The target is the bacterial [ribosomal protein bS18]-alanine N-acetyltransferase.

Target sequence: MSAQLQDPLLGLRPMQVEDLPQVIAIEEAAYPHPWTLGIFQDCLRVGYCCWVVNLDQQVIGYGVMSVVIDESHILNICIDPKWQGKGLAVKLIRRLLKIARQHGAETVYLEVRVGNKPAIGLYKKLGFVEIGERRDYYPDRNQSREDALMMSLEL

Starting minibinder: MEEELREILREHGYGISYFRDVRMIRRALESGSPDRARLAVKIFAGDDDELRRILLEYVERLRRR

Predicted starting complex, target first:
Amino acid sequence: MSAQLQDPLLGLRPMQVEDLPQVIAIEEAAYPHPWTLGIFQDCLRVGYCCWVVNLDQQVIGYGVMSVVIDESHILNICIDPKWQGKGLAVKLIRRLLKIARQHGAETVYLEVRVGNKPAIGLYKKLGFVEIGERRDYYPDRNQSREDALMMSLEL
Amino acid sequence: MEEELREILREHGYGISYFRDVRMIRRALESGSPDRARLAVKIFAGDDDELRRILLEYVERLRRR
């Protein structure tokens, strides 16, 4: 049985500029090589699909997706470490996939660290398939790098 | 132009999976959004300065067409 947070204060909504302090705090806590505030600001400015998972006024996760013509790319998915393991990533990804369909996307792409077995398993359950790898794509500790697994989903 | 870019990427050790980045960047430009294309380069290249330089040159060459 999967653990899922069921709370009437739980929501999914478009990211706003006012969310960015909380978003960057989560990003910096979750990753050794976080996106910068400037990248998130740029994503909002150029109109990427940016959404947050909120519990009342608190941001507890977010996702960023670009849609261009018939393709989309999930660029960042993050759930606050304190809230992981509750099905929130699945809810967020399903919302992004729905939005991609609404914009006419036929394919969704993403990259994931090859060592991130939980995320890979989640994406496979959602219907993503492996389509390739990028050697040494992600920075890792001690000046080392990690391969990216490339995945896609036909909508 | 795209075949030339693919050859440049290959010569610098970037595999064929990077050709999707080329396609996504081209499509962003075709939709009239050079800022989206430049942001895509920034995100896809990450901390790889060489890749960023190669892809940004491609963006600027396509814009001039």
């Amino acid at each position: 049985m999967s653990a899922q947070l069921q709370d009437p204060l739980l929501g999914l909504r478009p990211m706003q500029v006012e969310d960015l302090p909380q978003v960057i705090a989560i990003e910096e806590a979750a990753y050794p090589h976080p996106w910068t505030l400037g990248i998130f600001q740029d994503c909002l400015r150029v109109g990427y699909c940016c959404w947050v998972v909120n519990l009342d006024q608190q941001v507890i996760g977010y996702g960023v997706m670009s849609v261009v013509i018939d393709e989309s790319h999930i660029l960042n998915i993050c759930i606050d470490p304190k809230w992981q393991g509750k099905g929130l990533a699945v809810k967020l990804i399903r919302r992004l996939l729905k939005i991609a369909r609404q914009h006419g996307a036929e394919t969704v792409y993403l990259e994931v660290r090859v060592g991130n077995k939980p995320a890979i398993g989640l994406y496979k359950k959602l219907g993503f398939v492996e389509i390739g790898e990028r050697r040494d794509y992600y920075p890792d500790r001690n000046q080392s790098r990690e391969d990216a697994l490339m995945m896609s989903l036909e909508l | 132009m795209e075949e030339e870019l693919r050859e440049i990427l290959r010569e610098h050790g970037y595999g064929i999976s990077y050709f999707r980045d080329v396609r996504m960047i081209r499509r962003a430009l075709e939709s009239g959004s050079p800022d989206r294309a430049r942001l895509a380069v920034k995100i896809f290249a990450g901390d790889d300065d060489e890749l960023r330089r190669i892809l940004l040159e491609y963006v600027e060459r396509l814009r001039r067409r």

All structures and binding outcomes described here are computer predictions, with no measurement behind them.

Round 1 makes the replacement M24Y in the binder's second helix, and the result is expected to be a stronger binder. Where M24 rests only against target E71, Y24 lies across V68, E71 and H73 and hydrogen bonds to both the side chain and backbone of S66. A broad ring with a polar tip seems well suited to this partly polar patch. Binder A28 and A40 also gain contacts, with target V68 and Y48 respectively. The M24Y design becomes the parent sequence.

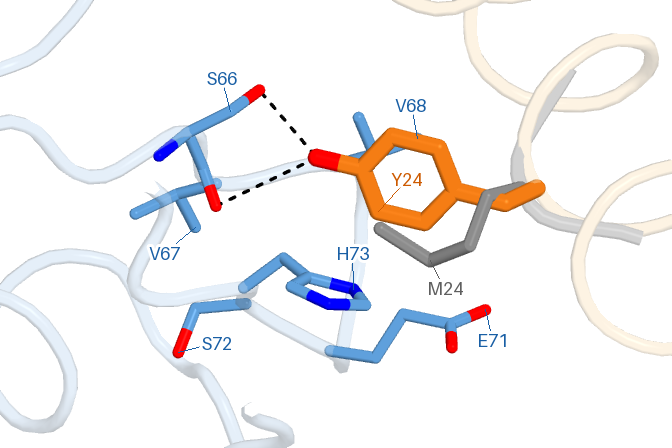
M24Y near target S66, V68, E71 and H73, with the old side chain in gray, the new one in orange and target residues in blue. Each close-up shows one of several predicted models, with close polar atoms joined by dashes; a bond that most other predictions lack is treated as absent in the text.

Round 2 tries R23M/F44H, for which weaker binding is predicted. In helix 2, R23 forms a salt bridge with target E71, while the neutral M23 finds no lasting partner. In helix 3, H44 keeps the phenylalanine's packing on target H73 and its backbone hydrogen bond to Y137. The lost charge pair is the visible difference, although either replacement could be responsible. Neither is kept.

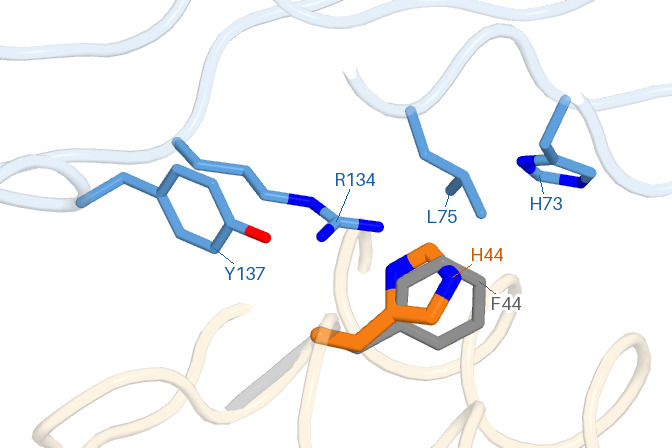
F44H with target H73, L75, R134 and Y137.

In round 3, S17G/R20L in helix 2 gives a design expected to bind more weakly than the parent sequence. S17 packs on target M150 and hydrogen bonds to R134 through its backbone, whereas G17 only grazes them. L20 keeps the contact with target Y109, adds M150 and removes a positive charge from beside R134. That looks helpful, so the cost may lie with glycine, which has no side chain and tends to loosen helices, but the pair is not separated.

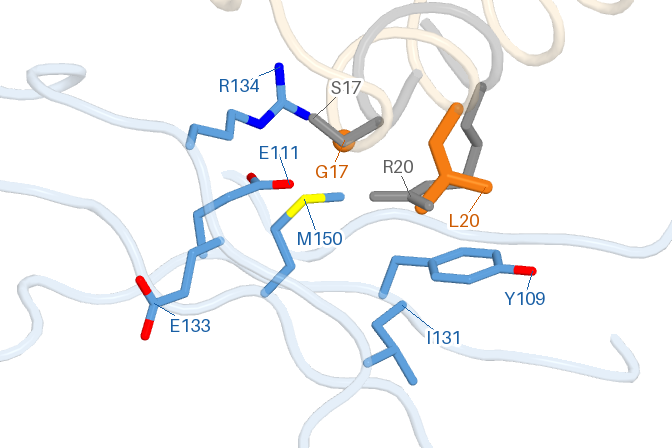
S17G/R20L with target Y109, R134 and M150.

Round 4 combines D21E/F44Y, and the modelled binding weakens. Binder E21 preserves the salt bridge to target R134, but the longer side chain brings its negative charge near E111. Y44 retains the backbone bond to target Y137 and trades packing on H73 for packing and a hydrogen bond with R134. Charge repulsion and the shifted ring are both plausible causes, and the parent sequence stands.

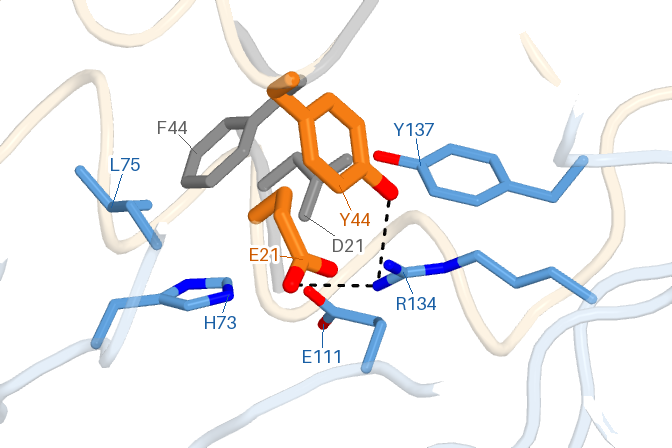
D21E/F44Y with target H73, E111, R134 and Y137.

With S17F/Y24M in round 5, the expectation is a much weaker binder. F17 makes only glancing contact with target R134, losing the serine's backbone bond and its packing on M150. M24 touches target H73 but gives up the hydrogen bonds to S66 and the packing on V68 and E71. Because this reverses round 1, losing the tyrosine probably accounts for part of the drop, and F17 may add to it.

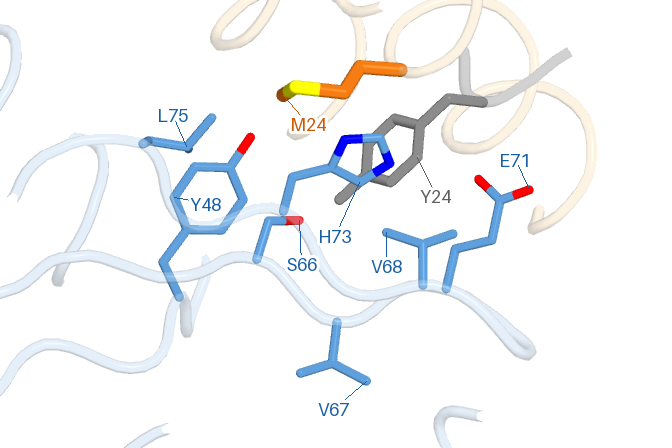
Y24M with target S66, V68, E71 and H73.

Round 6 places R36H/A40I in helix 3, and this design is expected to be a stronger binder. H36 gives up the arginine's hydrogen bonds to the backbone of target V46, G47 and V67, while keeping its packing on V46 and Y48 and its backbone bond to Y48. I40 packs against Y48, where A40 offers a backbone hydrogen bond. Binder L39 now reaches target V46, and Y24 gains a bond to the H73 backbone, though D21 ends up near the like-charged E111. Closer nonpolar packing may outweigh the lost bonds, with neither replacement credited alone. Both join M24Y in the new parent sequence.

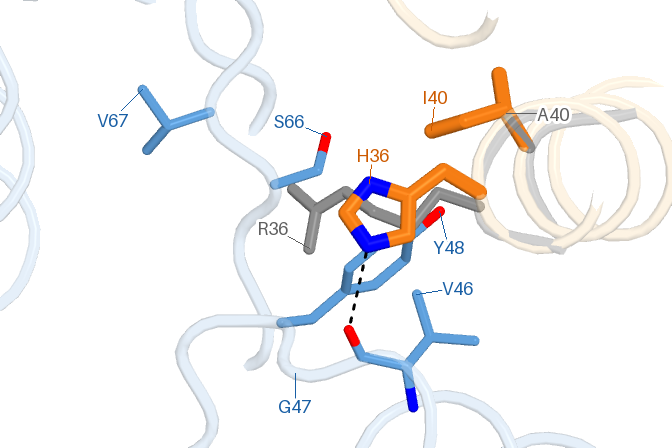
R36H/A40I with target V46, G47, Y48 and V67.

Round 7 tests Y18F in helix 2, which is predicted to weaken binding. Both rings pack on target R134 and Y137, and the tyrosine hydroxyl has no evident hydrogen bond to lose. The contacts do not explain this result, and Y18 stays.

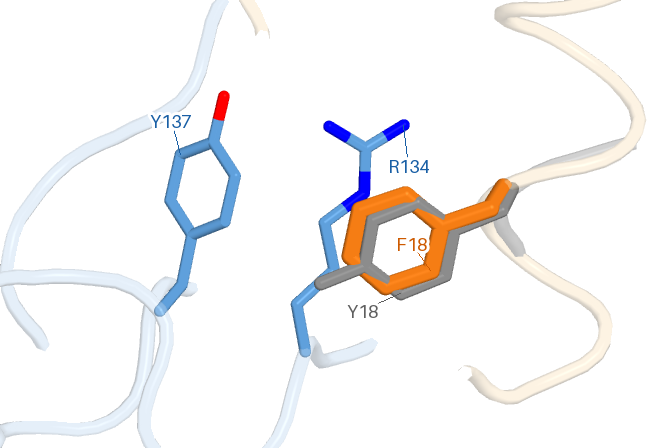
Y18F with target R134 and Y137.

Round 8 introduces R27W/I43M, expected to be a far weaker binder. In the parent sequence, R27 of helix 2 packs on target I69 and forms salt bridges with D70 and E71, while I43 of helix 3 sits against target W35, I39 and L75. The variant cannot be placed reliably on the target, so its contacts are unknown. Tryptophan cannot supply the charge pairs, and flexible methionine may fit the hydrophobic patch less well, but both explanations are tentative.

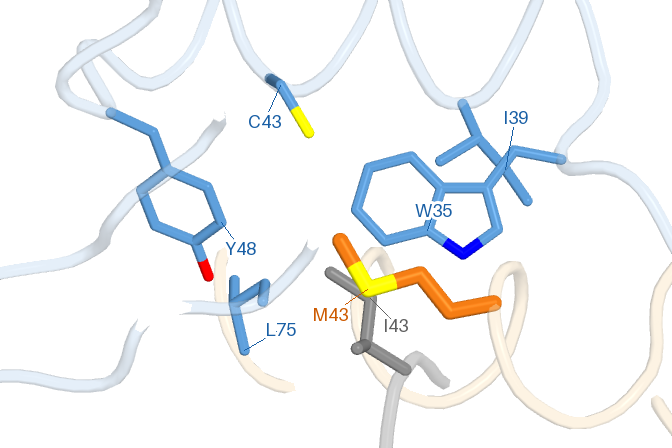
I43M with target W35, I39 and L75.

For R23Y/S31Y, both in helix 2, round 9 predicts much weaker binding. The replacements remove the charge that pairs with target E71 and put a large ring where a small serine touches target I69. The model finds no trustworthy bound arrangement, so a lost salt bridge and crowding at the I69 loop remain only possible causes.

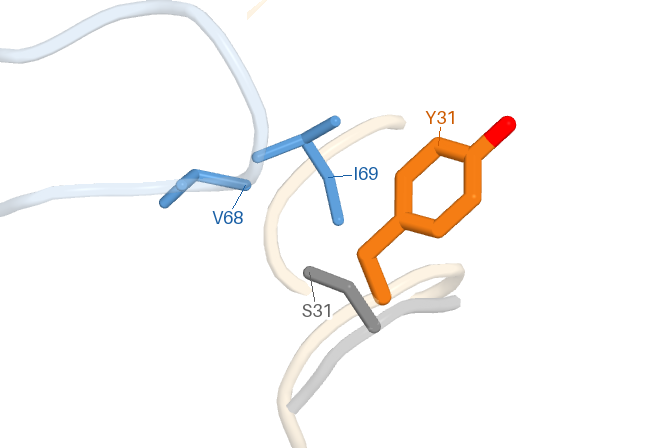
S31Y with target V68 and I69.

Round 10 makes F44Y on its own, and a much weaker binder is expected. Y44 keeps the packing on target H73 and the backbone bond to Y137, and even adds a hydrogen bond to H73 and packing on L75. Elsewhere, however, binder S17 loses its side-chain bond to target R134, and Y24 loses its bond to the H73 backbone. Accommodating the hydroxyl may disturb these neighbours. The result also suggests that F44Y contributes to the decline in round 4.

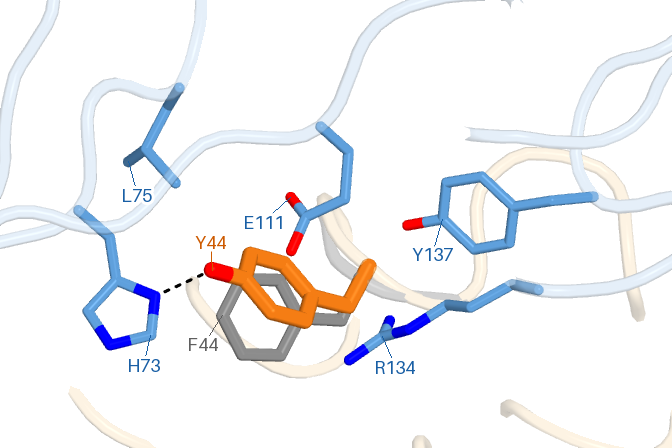
F44Y with target H73, L75 and Y137.

In round 11, H36L sharply lowers the predicted binding strength. L36 holds on to target Y48 through packing and a backbone bond, but no longer touches V46, which both histidine and the original arginine reach. Binder I40 also loses its packing on Y48, and S17 its side-chain bond to target R134. Leucine's branched shape may suit this site poorly, so hydrophobicity alone appears insufficient.

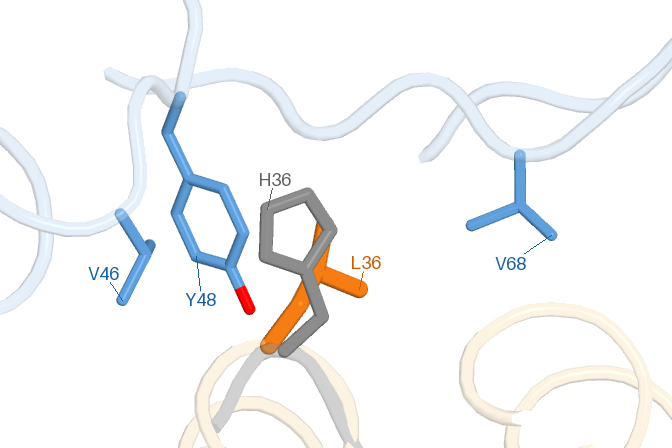
H36L with target V46, Y48 and V68.

Round 12 brings D21Y to helix 2, and the design is expected to bind less strongly. Y21 packs on and hydrogen bonds to target E111 and R134, removing the repulsion with E111 but also the salt bridge with R134. Binder S17 loses its packing on target M150 and its side-chain bond to R134, and Y18 comes away from Y137. The ring's new contacts apparently fail to repay the lost charge pair and the disturbance around it.

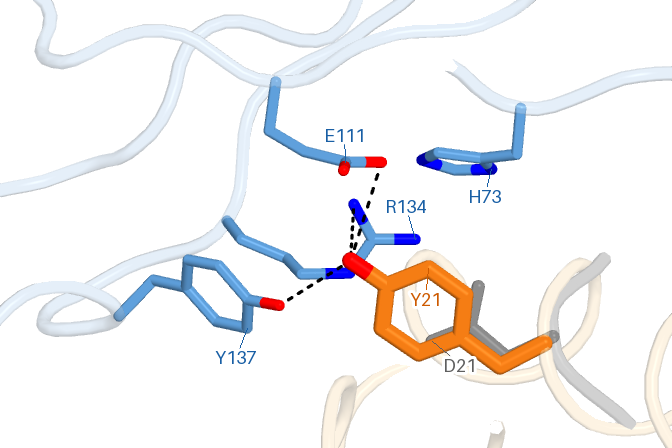
D21Y with target E111, R134 and Y137.

R27I, in round 13, is expected to make a far weaker binder. I27 packs on target V68 in place of I69 and cannot form the arginine's salt bridges with D70 and E71. The binder shifts on the target, with Y24 losing its bond to the S66 backbone and S17 losing contacts with R134 and M150. This suggests that R27 helps hold the whole helix in position.

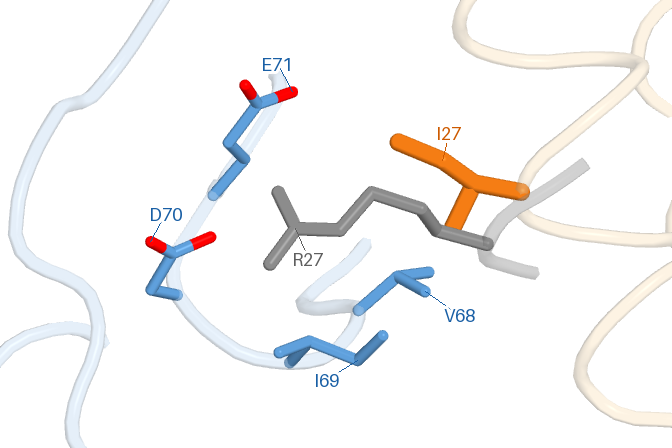
R27I with target V68, I69, D70 and E71.

Round 14 pairs R20D/I43L, and predicted binding falls steeply. Binder R20 packs on target Y109, whereas the short, acidic D20 has no stable contact. L43 meets the same target residues as isoleucine, W35, I39 and L75, yet binder H36 loses its packing on V46 and its backbone bond to Y48. Leucine may seat helix 3 differently, but its effect cannot be separated from that of D20.

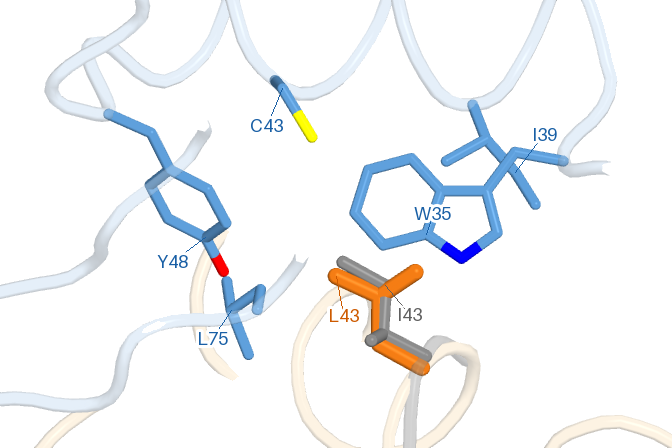
I43L with target W35, I39 and L75.

Round 15 tries R27Q, and a weaker binder is the predicted result. Q27 preserves the packing on target I69 but forms neither salt bridge with D70 and E71. The decline is smaller than with isoleucine, perhaps because this polar, unbranched side chain keeps the loop contact. Together, the two single replacements point to a need for both positive charge and reach, and R27 stays.

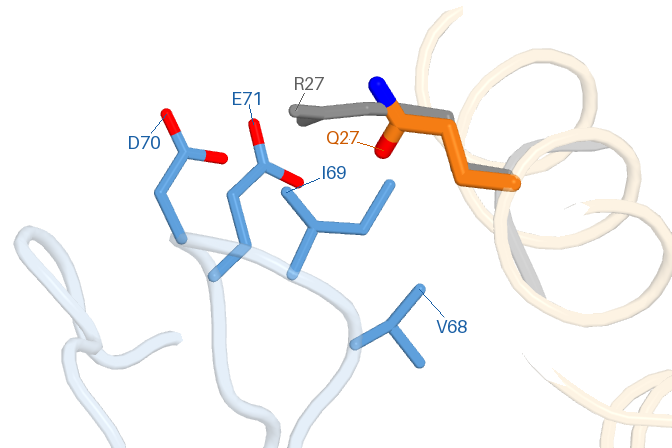
R27Q with target I69, D70 and E71.

In round 16, the Y24T/I43H design is expected to bind much more weakly. T24 only brushes target V68 and E71, apparently too short to reproduce the tyrosine's broad packing and hydrogen bonds to S66 and H73. H43 keeps target W35 and L75, loses I39, and adds Y48 and a backbone bond to Y137. The loss at position 24 fits the earlier rounds, though a polar ring in the hydrophobic patch may also be costly.

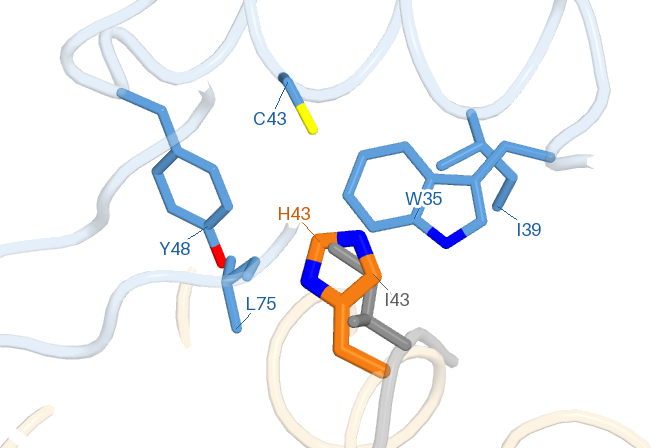
I43H with target W35, I39, Y48 and L75.

Round 17 makes R20I/D35W, and the expected binding is weaker than that of the parent sequence. I20 keeps target Y109 and adds M150, while binder S17 loses its own contact with M150. In helix 3, binder W35 packs on target R45 in place of the salt bridge made by D35, and binder Y24 loses its bond to the H73 backbone. Trading a charge pair for packing may be unfavorable, but neither replacement is isolated, and neither is kept.

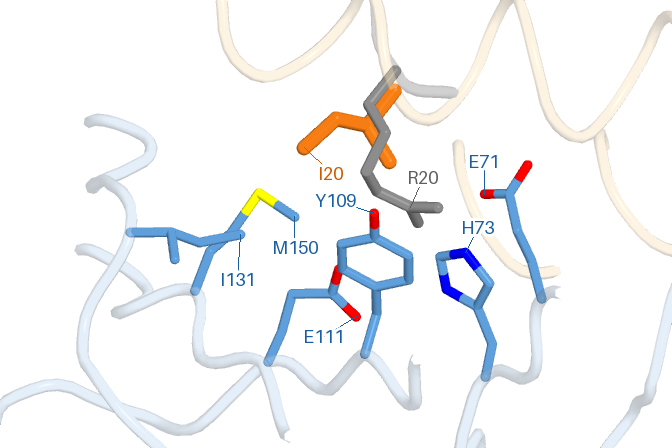
R20I with target Y109 and M150.

The best design overall is the parent sequence from round 6, carrying M24Y/R36H/A40I. It is expected to be a much stronger binder than the starting design, and its interface is modelled with confidence.

Final sequence: MEEELREILREHGYGISYFRDVRYIRRALESGSPDHARLIVKIFAGDDDELRRILLEYVERLRRR

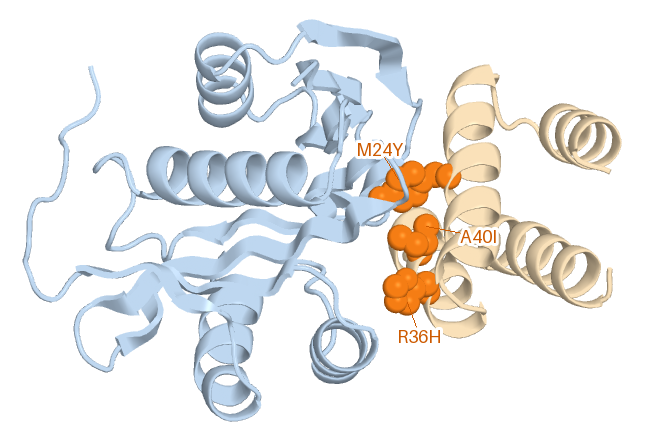
The final complex, with the target in pale blue, the binder in pale orange and the side chains that differ from the start as orange spheres.

Against this target, the predictions favor two helices that combine close packing with well-placed charges. On binder helix 2, the clearest preferences are tyrosine at 24, spanning target V68, E71 and H73 and hydrogen bonding to S66, and arginine at 27, pairing with the acidic D70 and E71. Aspartate at 21 and tyrosine at 18 are favored beside target R134. Binder S17, R20, R23 and S31 also seem worth keeping, although they are changed only in pairs.

On binder helix 3, the predictions favor histidine at 36 together with isoleucine at 40 against the target's V46 and Y48 patch, and phenylalanine at 44 beside H73. With less direct evidence, they favor isoleucine at 43 against target W35, I39 and L75, and aspartate at 35 opposite R45. Binder L39 and the salt bridges from binder K42 to target D42 and binder D47 to target R145 complete the interface but are untested.

The predictions argue against giving up salt bridges, shrinking the side chain at 24, placing leucine at 36, or exchanging tyrosine and phenylalanine at 18 or 44. Extra contacts at one position appear to be a poor bargain when neighbouring residues lose theirs.